# Fitting a helical minibinder to a Streptomyces oxidoreductase

The site posed a problem of mixed chemistry: a binder had to cover exposed strands and proline-rich loops while accommodating the arginine, lysine and histidine side chains among them. The target was a TIGR03618 family F420-dependent PPOX class oxidoreductase from an unclassified Streptomyces, and the binder was a 92-residue miniprotein. All structures and changes in binding described here were computed, not measured.

Target sequence: MSRRATPGLSAVARSFLTGPRTATLATLRPDDTPHVTPVRFAFDAATGLVRVTTQAGARKARNVAAGGPAARIALCQADGIRWVTLEGRATVTHDPAHLAEAVRRYTERYRTPPHDPPDLVVIEIAVDRALSLNL

Starting binder: QSIFDEIERILNGLEDQMSEEKREMLMELLRANKHKMSERLMREIKDLLESVKKGEAKASAVIMDILIELEESGTISEDQLEELAAKFFSFF

In silico complex, binder last:
Amino acid sequence: MSRRATPGLSAVARSFLTGPRTATLATLRPDDTPHVTPVRFAFDAATGLVRVTTQAGARKARNVAAGGPAARIALCQADGIRWVTLEGRATVTHDPAHLAEAVRRYTERYRTPPHDPPDLVVIEIAVDRALSLNL
Amino acid sequence: QSIFDEIERILNGLEDQMSEEKREMLMELLRANKHKMSERLMREIKDLLESVKKGEAKASAVIMDILIELEESGTISEDQLEELAAKFFSFF
């Protein structure tokens, strides 16, 4: 059985993820304690990537950078009893092509570009597991 | 005249949608950070508050969106976002 690059999400769950809601992002600090904050994001169902723009100095960005290739993070979007959690491994990059794609997808989802501070980076989560309820 | 003056006016007018405590907390936060806020950021905050006034969004969701906008723009730190979110939505 081949492993899928992106977990199967129902059409309803994928539609739920296209709305301009915020989510919570869970990362691990270097001491393995959780850090959880609200974020904006964009999910690309075709590639299985979640993108979160932030500042390089933010705790969430530093946690991903410090976690190495094995570290897992999670993002949950909820609206009442309906929710989807997306899990996977993540990287942080300031590569202009990756930032441009993140900006484009953020703008599509929220109908305005993200803020562009000098230290803008993108966290890219390669989703390999999804959980949902009431979708 | 200024976008910030419009923000204050709209926020003061949300008596039916946002508690006095939350309106005062948000007003204090925005005034304290006014000098760091770009015109674009102020316009985005104004639009978010307008959406509450128009009944298009819930006050709690917009407060969270404003906090995220402030953090994403670098106006407040991520630690401040966490602290403020707890204050706006705390049960203790």

Each step made substitutions in the reference, meaning the best design up to that point. All substitutions were in the binder. Both chains had an R40, so its owner is always stated.

## 1. E82D

The predicted effect of E82D on target engagement was negligible. In helix 5, E82 had hydrogen-bonded to target H35 and rested against T37. The shorter aspartate kept both contacts and added a hydrogen bond to T37, suggesting that either acid suited this polar strand. The starting design remained the reference.

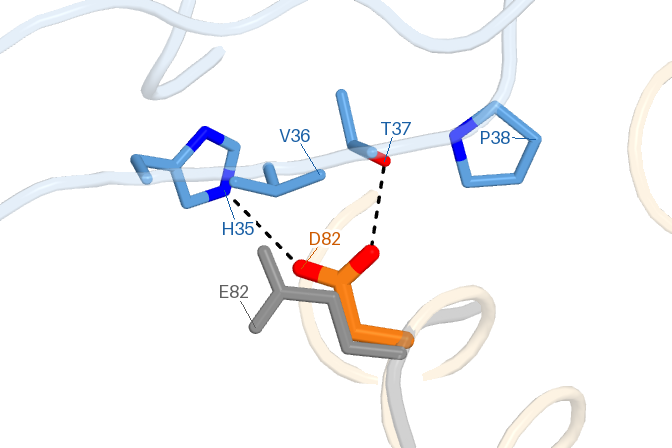
E82D beside target H35 and T37, with the old side chain gray, the new one orange and target residues blue. In every panel, a dashed line is a polar contact in that particular model; the text follows the consensus of the predictions, so the two can differ.

## 2. A61E + E69L + E82D

This combination was predicted to favor binding and became the reference. In helix 4, A61 had lacked a lasting contact, whereas E61 formed a salt bridge with target R21, despite lying near the like-charged D79. L69 stayed against target R40 but gave up the glutamate's salt bridge to it and hydrogen bond to target H115. D82 hydrogen-bonded only to target T37. Since E82D alone had been neutral, the gain probably involved A61E, E69L or both.

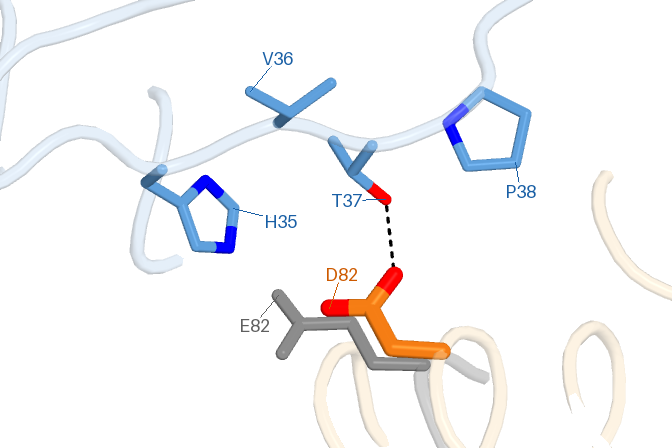
E82D and the target strand from H35 to P38.

## 3. E72R + E78L

E72R + E78L greatly worsened predicted binding, and the variant could not be placed reliably. E72, in helix 4, had hydrogen-bonded to target Y106. E78, in helix 5, had lain against target A58 and R59, accepted backbone hydrogen bonds from R59 and K60, and paired with the K60 charge. Leucine could supply none of those polar bonds, and arginine brought positive charge toward an already basic surface. Either could have been responsible.

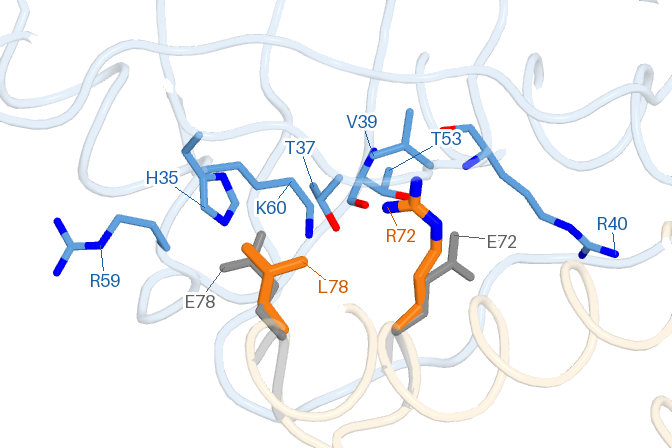
E78L and E72R laid onto the earlier design's pose, near target R40, R59 and K60.

## 4. L41E + I68Y

The L41E + I68Y variant was predicted to engage the target far less strongly than the reference, with no dependable binding mode. L41, in helix 3, had touched target H115, while I68, in helix 4, had nestled among target T22, P38, V39 and R40. Tyrosine may have been too bulky there, or glutamate a poor replacement for a nonpolar contact.

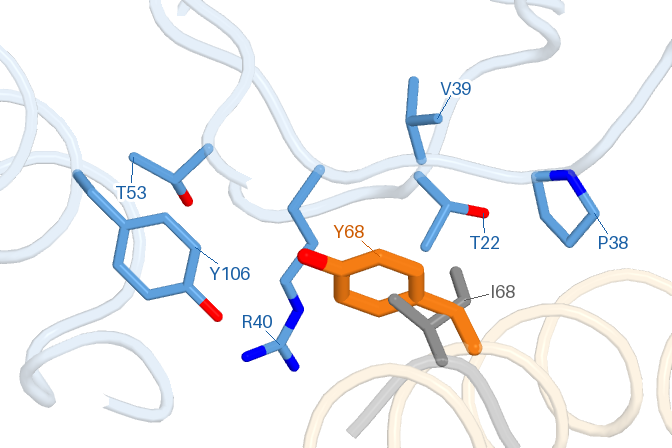
I68Y among target T22, P38, V39 and R40.

## 5. L41I + S73R + E78P

These substitutions sharply reduced predicted engagement and left the binder's position uncertain. Binder L41 and S73 had both bordered target H115, which a differently branched isoleucine or a long arginine might have crowded. Proline removed the carboxylate that held the target's R59–K60 segment and could also have distorted helix 5.

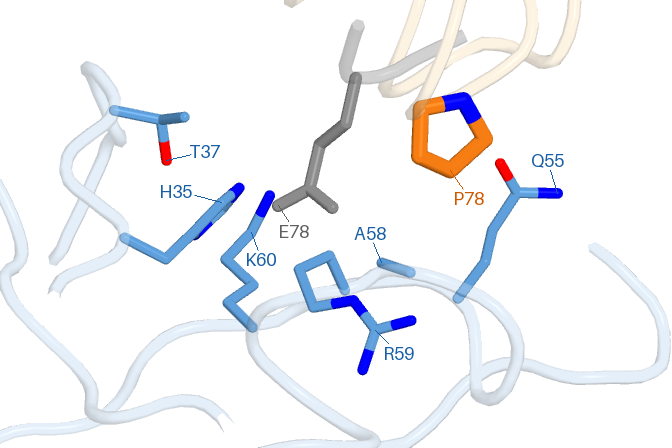
E78P beside target A58, R59 and K60.

## 6. L41F + S73L + E78Y

This set was computed to be strongly unfavorable for binding, and no credible complex emerged. Phenylalanine and leucine added bulk beside target H115, while tyrosine removed the charge facing target K60. Larger hydrophobic side chains apparently could not replace the original contacts, although the individual costs were unresolved.

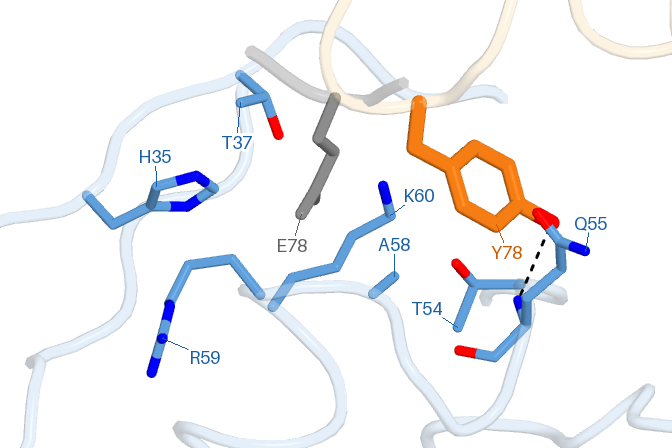
E78Y near target Q55, A58, R59 and K60.

## 7. R40L

R40L worsened predicted binding. From helix 3, binder R40 had hydrogen-bonded to target H115 and to the backbone of P113 and P114. Leucine retained only a nonpolar contact with H115. Proline-rich loops offer carbonyl oxygens but few backbone donors, so the loss suggested that a long hydrogen-bond donor suited this one.

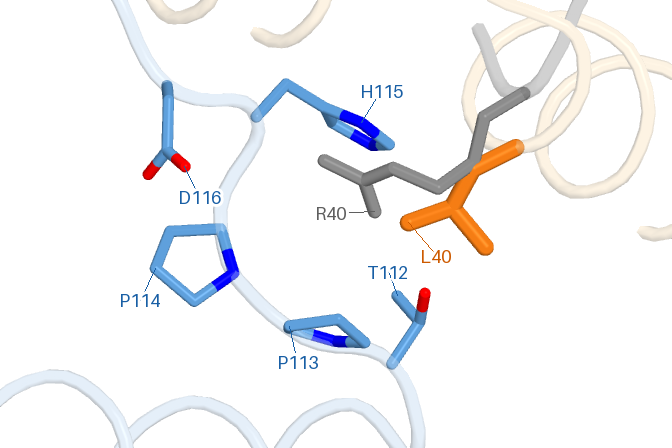
R40L beside target P113, P114 and H115.

## 8. R40N + E44V

The R40N + E44V variant was expected to bind less strongly than the reference. Asparagine, polar but presumably too short, kept none of binder R40's contacts with the loop. E44, also in helix 3, had formed a salt bridge with target R40 and a hydrogen bond to H115; valine preserved only its contact with target T112. Binder D82 also lost its hydrogen bond to target T37.

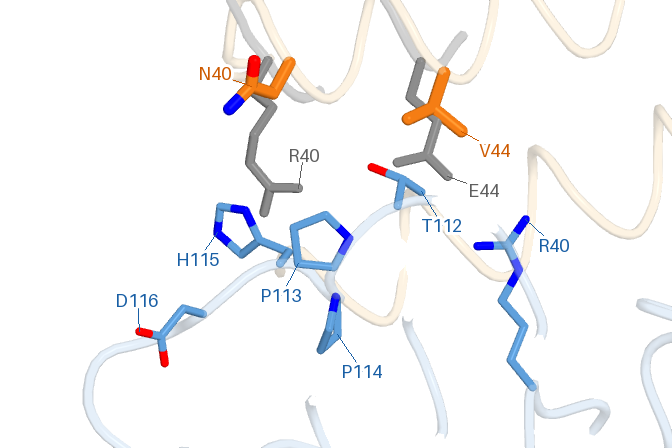
R40N and E44V near target R40 and the T112–D116 loop.

## 9. E44M

On its own, E44M reduced predicted engagement. Methionine still touched target T112 but could not reproduce the glutamate's bonds to target R40 and H115. Binder R40 gained contact with target P113 but lost its hydrogen bond to H115, and binder L41 lost touch with that histidine. Position 44 therefore seemed to need a polar tip as well as length.

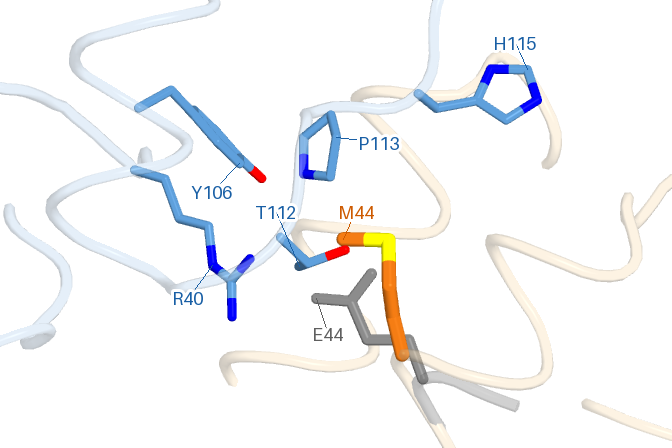
E44M near target R40, T112 and H115.

## 10. E44M + S73A + L81N

This trio was predicted to be highly unfavorable and gave no trustworthy placement. Besides repeating E44M, it removed the serine hydroxyl near target H115 and put an amide where L81, in helix 5, had covered target P38. The decline exceeded that of E44M alone, implicating one or both added substitutions.

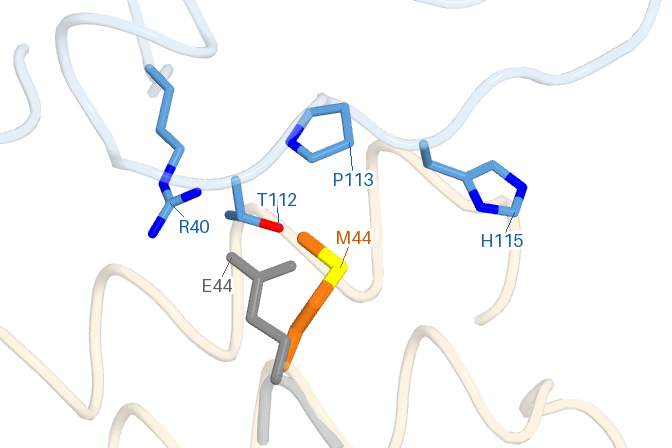
E44M with target R40, T112, P113 and H115.

## 11. G74Q

G74Q greatly improved predicted binding and became the reference. G74, in the loop after helix 4, had only grazed target Q55. Glutamine lay against both Q55 and P117, apparently filling space that glycine had left empty. No new hydrogen bond was evident, and the gain came even though binder R40 lost its hydrogen bonds to target H115 and the P114 backbone.

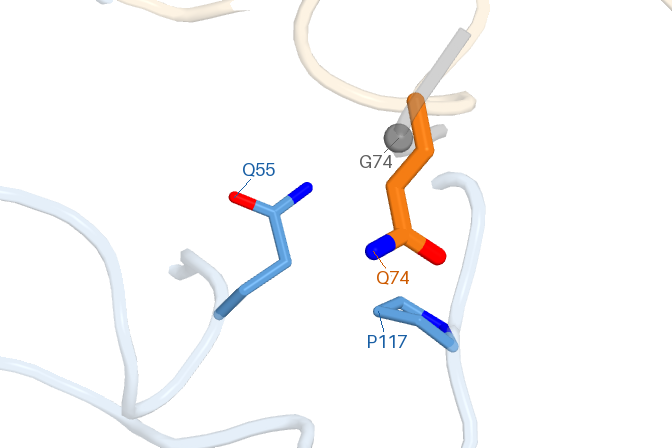
G74Q with target Q55 and P117.

## 12. R40L + E44Q + A57F

This variant was predicted to engage the target less strongly than the reference. Q44 exchanged a hydrogen bond to target H115 for one to T112, and F57, in a binder loop, reached target P20 where alanine had made no lasting contact. However, L40 lost the arginine's contacts with target P113 and H115, and binder L41 also parted from H115. R40L, already costly alone, was the likeliest cause.

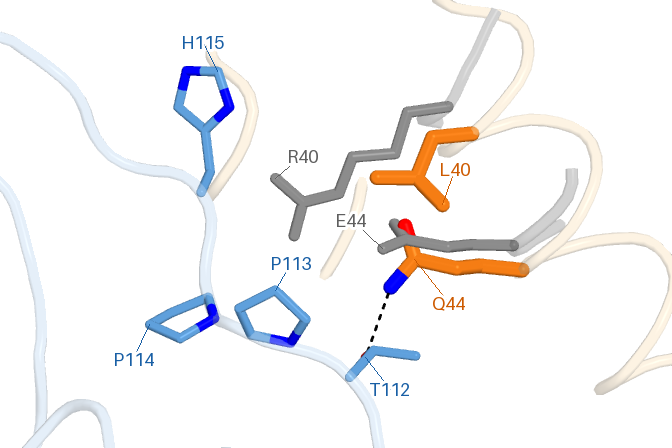
E44Q and R40L along target T112 to H115.

## 13. E44M + E71K + E78N

Predicted engagement fell steeply with these substitutions, and the binding mode was unresolved. Methionine removed the hydrogen bond to target H115, and asparagine shortened and neutralized the side chain paired with target K60. E71, in helix 4, had bonded to target Q55 through its backbone. Lysine could in principle keep that bond, but it brought a like charge toward K60.

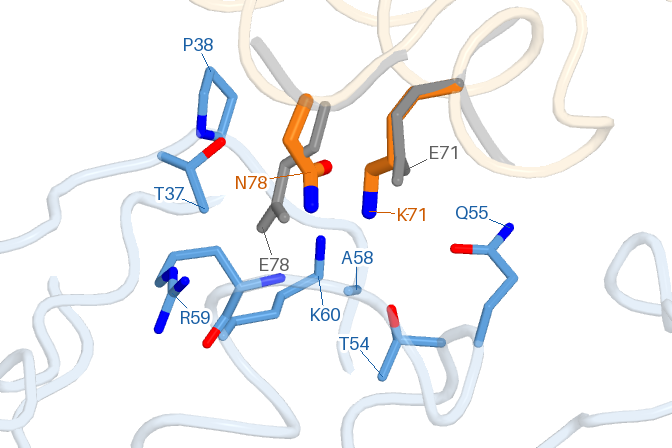
E78N and E71K laid onto the earlier design's pose, near target Q55, R59 and K60.

## 14. I68V + E78Q + L81S

This combination was computed to be unfavorable for binding. V68 kept target P38 and V39 and touched target R40, but lost T22. Q78 retained contact with target A58 and R59, including the R59 backbone hydrogen bond, yet lost its bonds to K60. S81 no longer reached target P38. Each substitution gave something up, so none could be singled out.

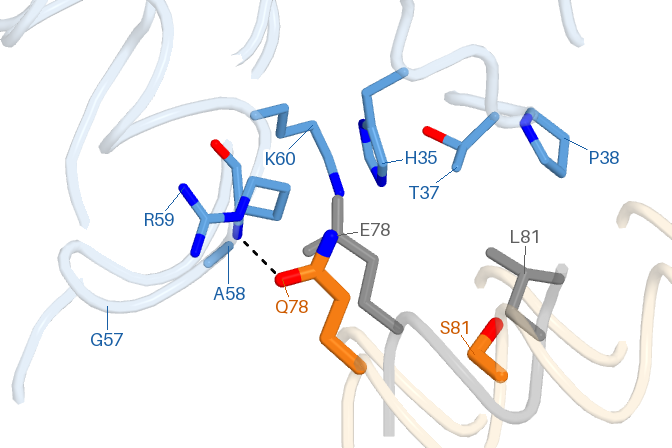
E78Q and L81S near target P38, R59 and K60.

## 15. E44Q + A57F + F89M

E44Q + A57F + F89M improved predicted binding and was carried forward. Q44 hydrogen-bonded to both target T112 and H115, where glutamate had bonded only to H115, plausibly because an amide can donate as well as accept. F57 merely brushed target P20, position 89 in helix 5 stayed off the interface, and binder M64 lost contact with target P38. The contrast with step 12 supported keeping binder R40, although F89M also differed.

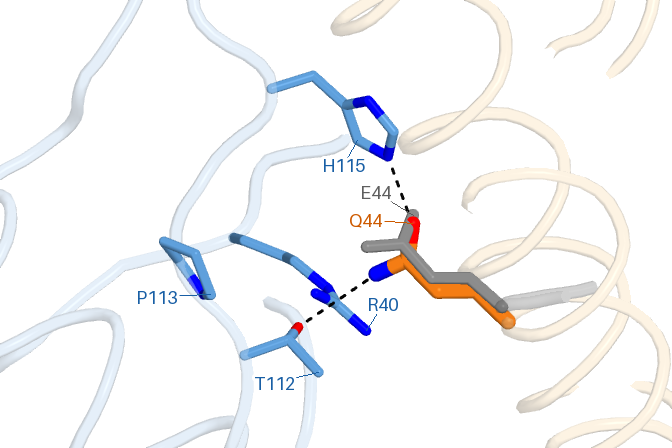
E44Q near target R40, T112 and H115.

## 16. F57P + E71L + A85L

This variant was expected to bind far more weakly than the reference and could not be positioned with confidence. E71 had formed a salt bridge with target K60 in this reference, which leucine could not do. Proline may have reshaped the binder loop near target P20, and leucine at 85, in helix 5, may have crowded target P38, which alanine had just skimmed.

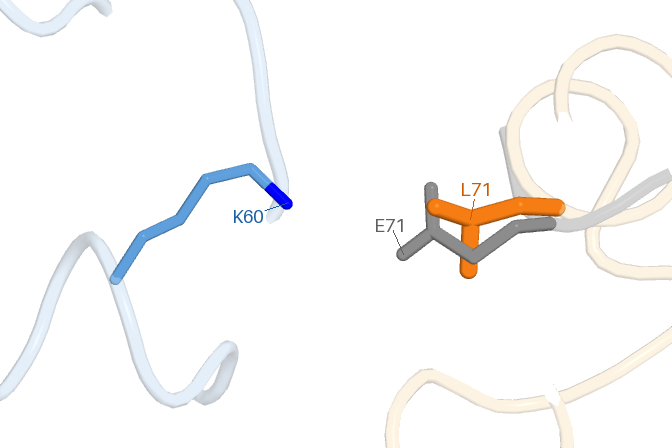
E71L and target K60.

## 17. L69D + E71Y + E78Y

The predicted effect was a large loss of engagement, with no reliable complex. The tyrosines removed both acids paired with target K60 and added bulk beside its loop. Aspartate replaced leucine's nonpolar contact with target R40; any attraction to that arginine was apparently insufficient to compensate.

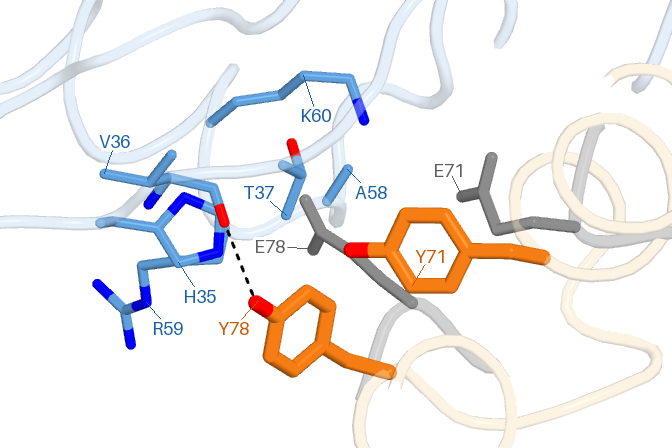
E78Y and E71Y near target A58, R59 and K60.

## 18. L81T + S90A

This pair was predicted to favor binding and became the reference. T81 preserved the contact with target P38, perhaps through the methyl group that serine and asparagine lacked. Position 90, in helix 5, had no lasting target contact before or after, although alanine generally favors helices. Binder E72 gained a hydrogen bond to the target H115 backbone. The contacts at the substituted positions did not explain the improvement.

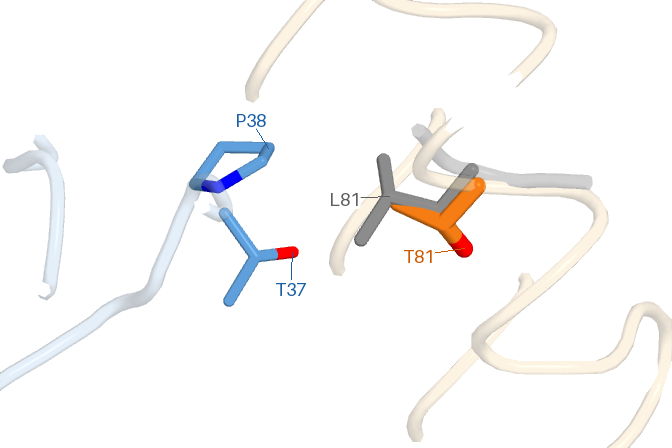
L81T beside target T37 and P38.

## 19. S51R + T81L + E83K

These substitutions greatly worsened predicted binding. R51, in helix 3, brought a like charge near target R111, where serine had made no lasting contact. L81 still covered target P38, and position 83 in helix 5 remained off the interface. Binder F57 settled against target P20, but binder R40, L41 and Q44 all lost contacts with H115. Repulsion may have displaced helix 3, though S51R was never tested alone.

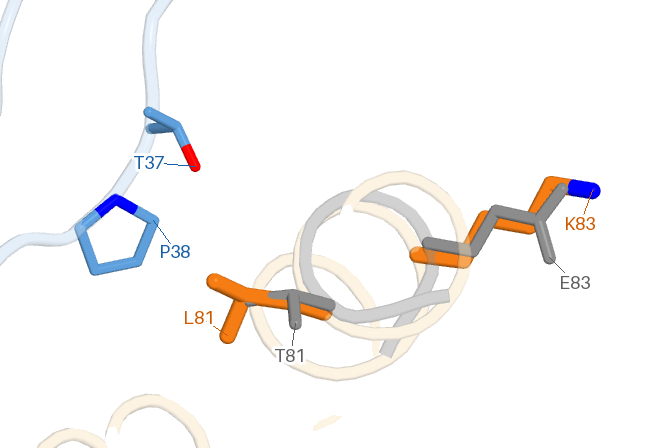
T81L and E83K with target T37 and P38.

## The resulting design

The best design came from step 18 and carried E44Q + A57F + A61E + E69L + G74Q + L81T + E82D + F89M + S90A. It ranked far above the start in predicted binding, and its interface was modelled with confidence.

Final binder: QSIFDEIERILNGLEDQMSEEKREMLMELLRANKHKMSERLMRQIKDLLESVKKGEFKASEVIMDILILLEESQTISEDQTDELAAKFMAFF

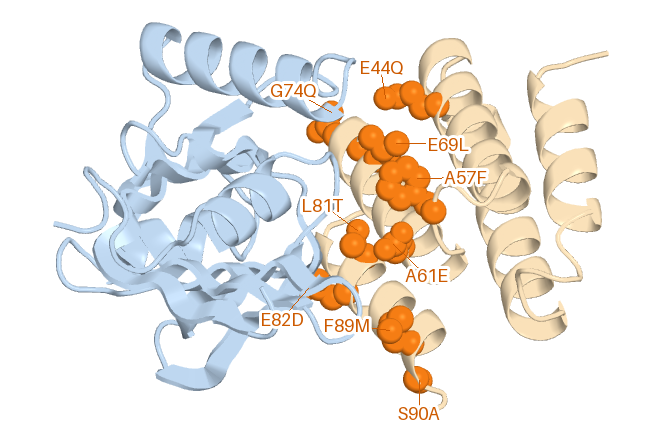
The whole final complex, with the target pale blue, the binder pale orange and side chains that differ from the start as orange spheres.

## What this target wanted from a binder

Along the target's T112–P117 loop, the predictions favored a long donor at binder position 40 (arginine), a polar tip at 44 (glutamine or glutamate), and glutamine at 74 to span target Q55 and P117. These had the clearest support, because each position was changed alone. Binder L41, E72 and S73 completed the surroundings of target H115.

Elsewhere, the favored designs matched acids to basic groups: binder E61 to target R21, D65 to target R40, and E71 and E78 to target K60, with E78 also holding the adjacent backbone. Binder I68, T81 and A85 covered target P38, L69 lay against target R40, and D82 bonded to target H35 and T37. Most of this evidence came from combined substitutions or retained contacts.

The predictions disfavored replacing binder R40 with leucine or E44 with methionine. Less directly, they argued against removing the acids at 71 and 78, adding bulk at 68 or 73, losing contact with target P38 at 81, and bringing new positive charge toward the target's arginines and lysine.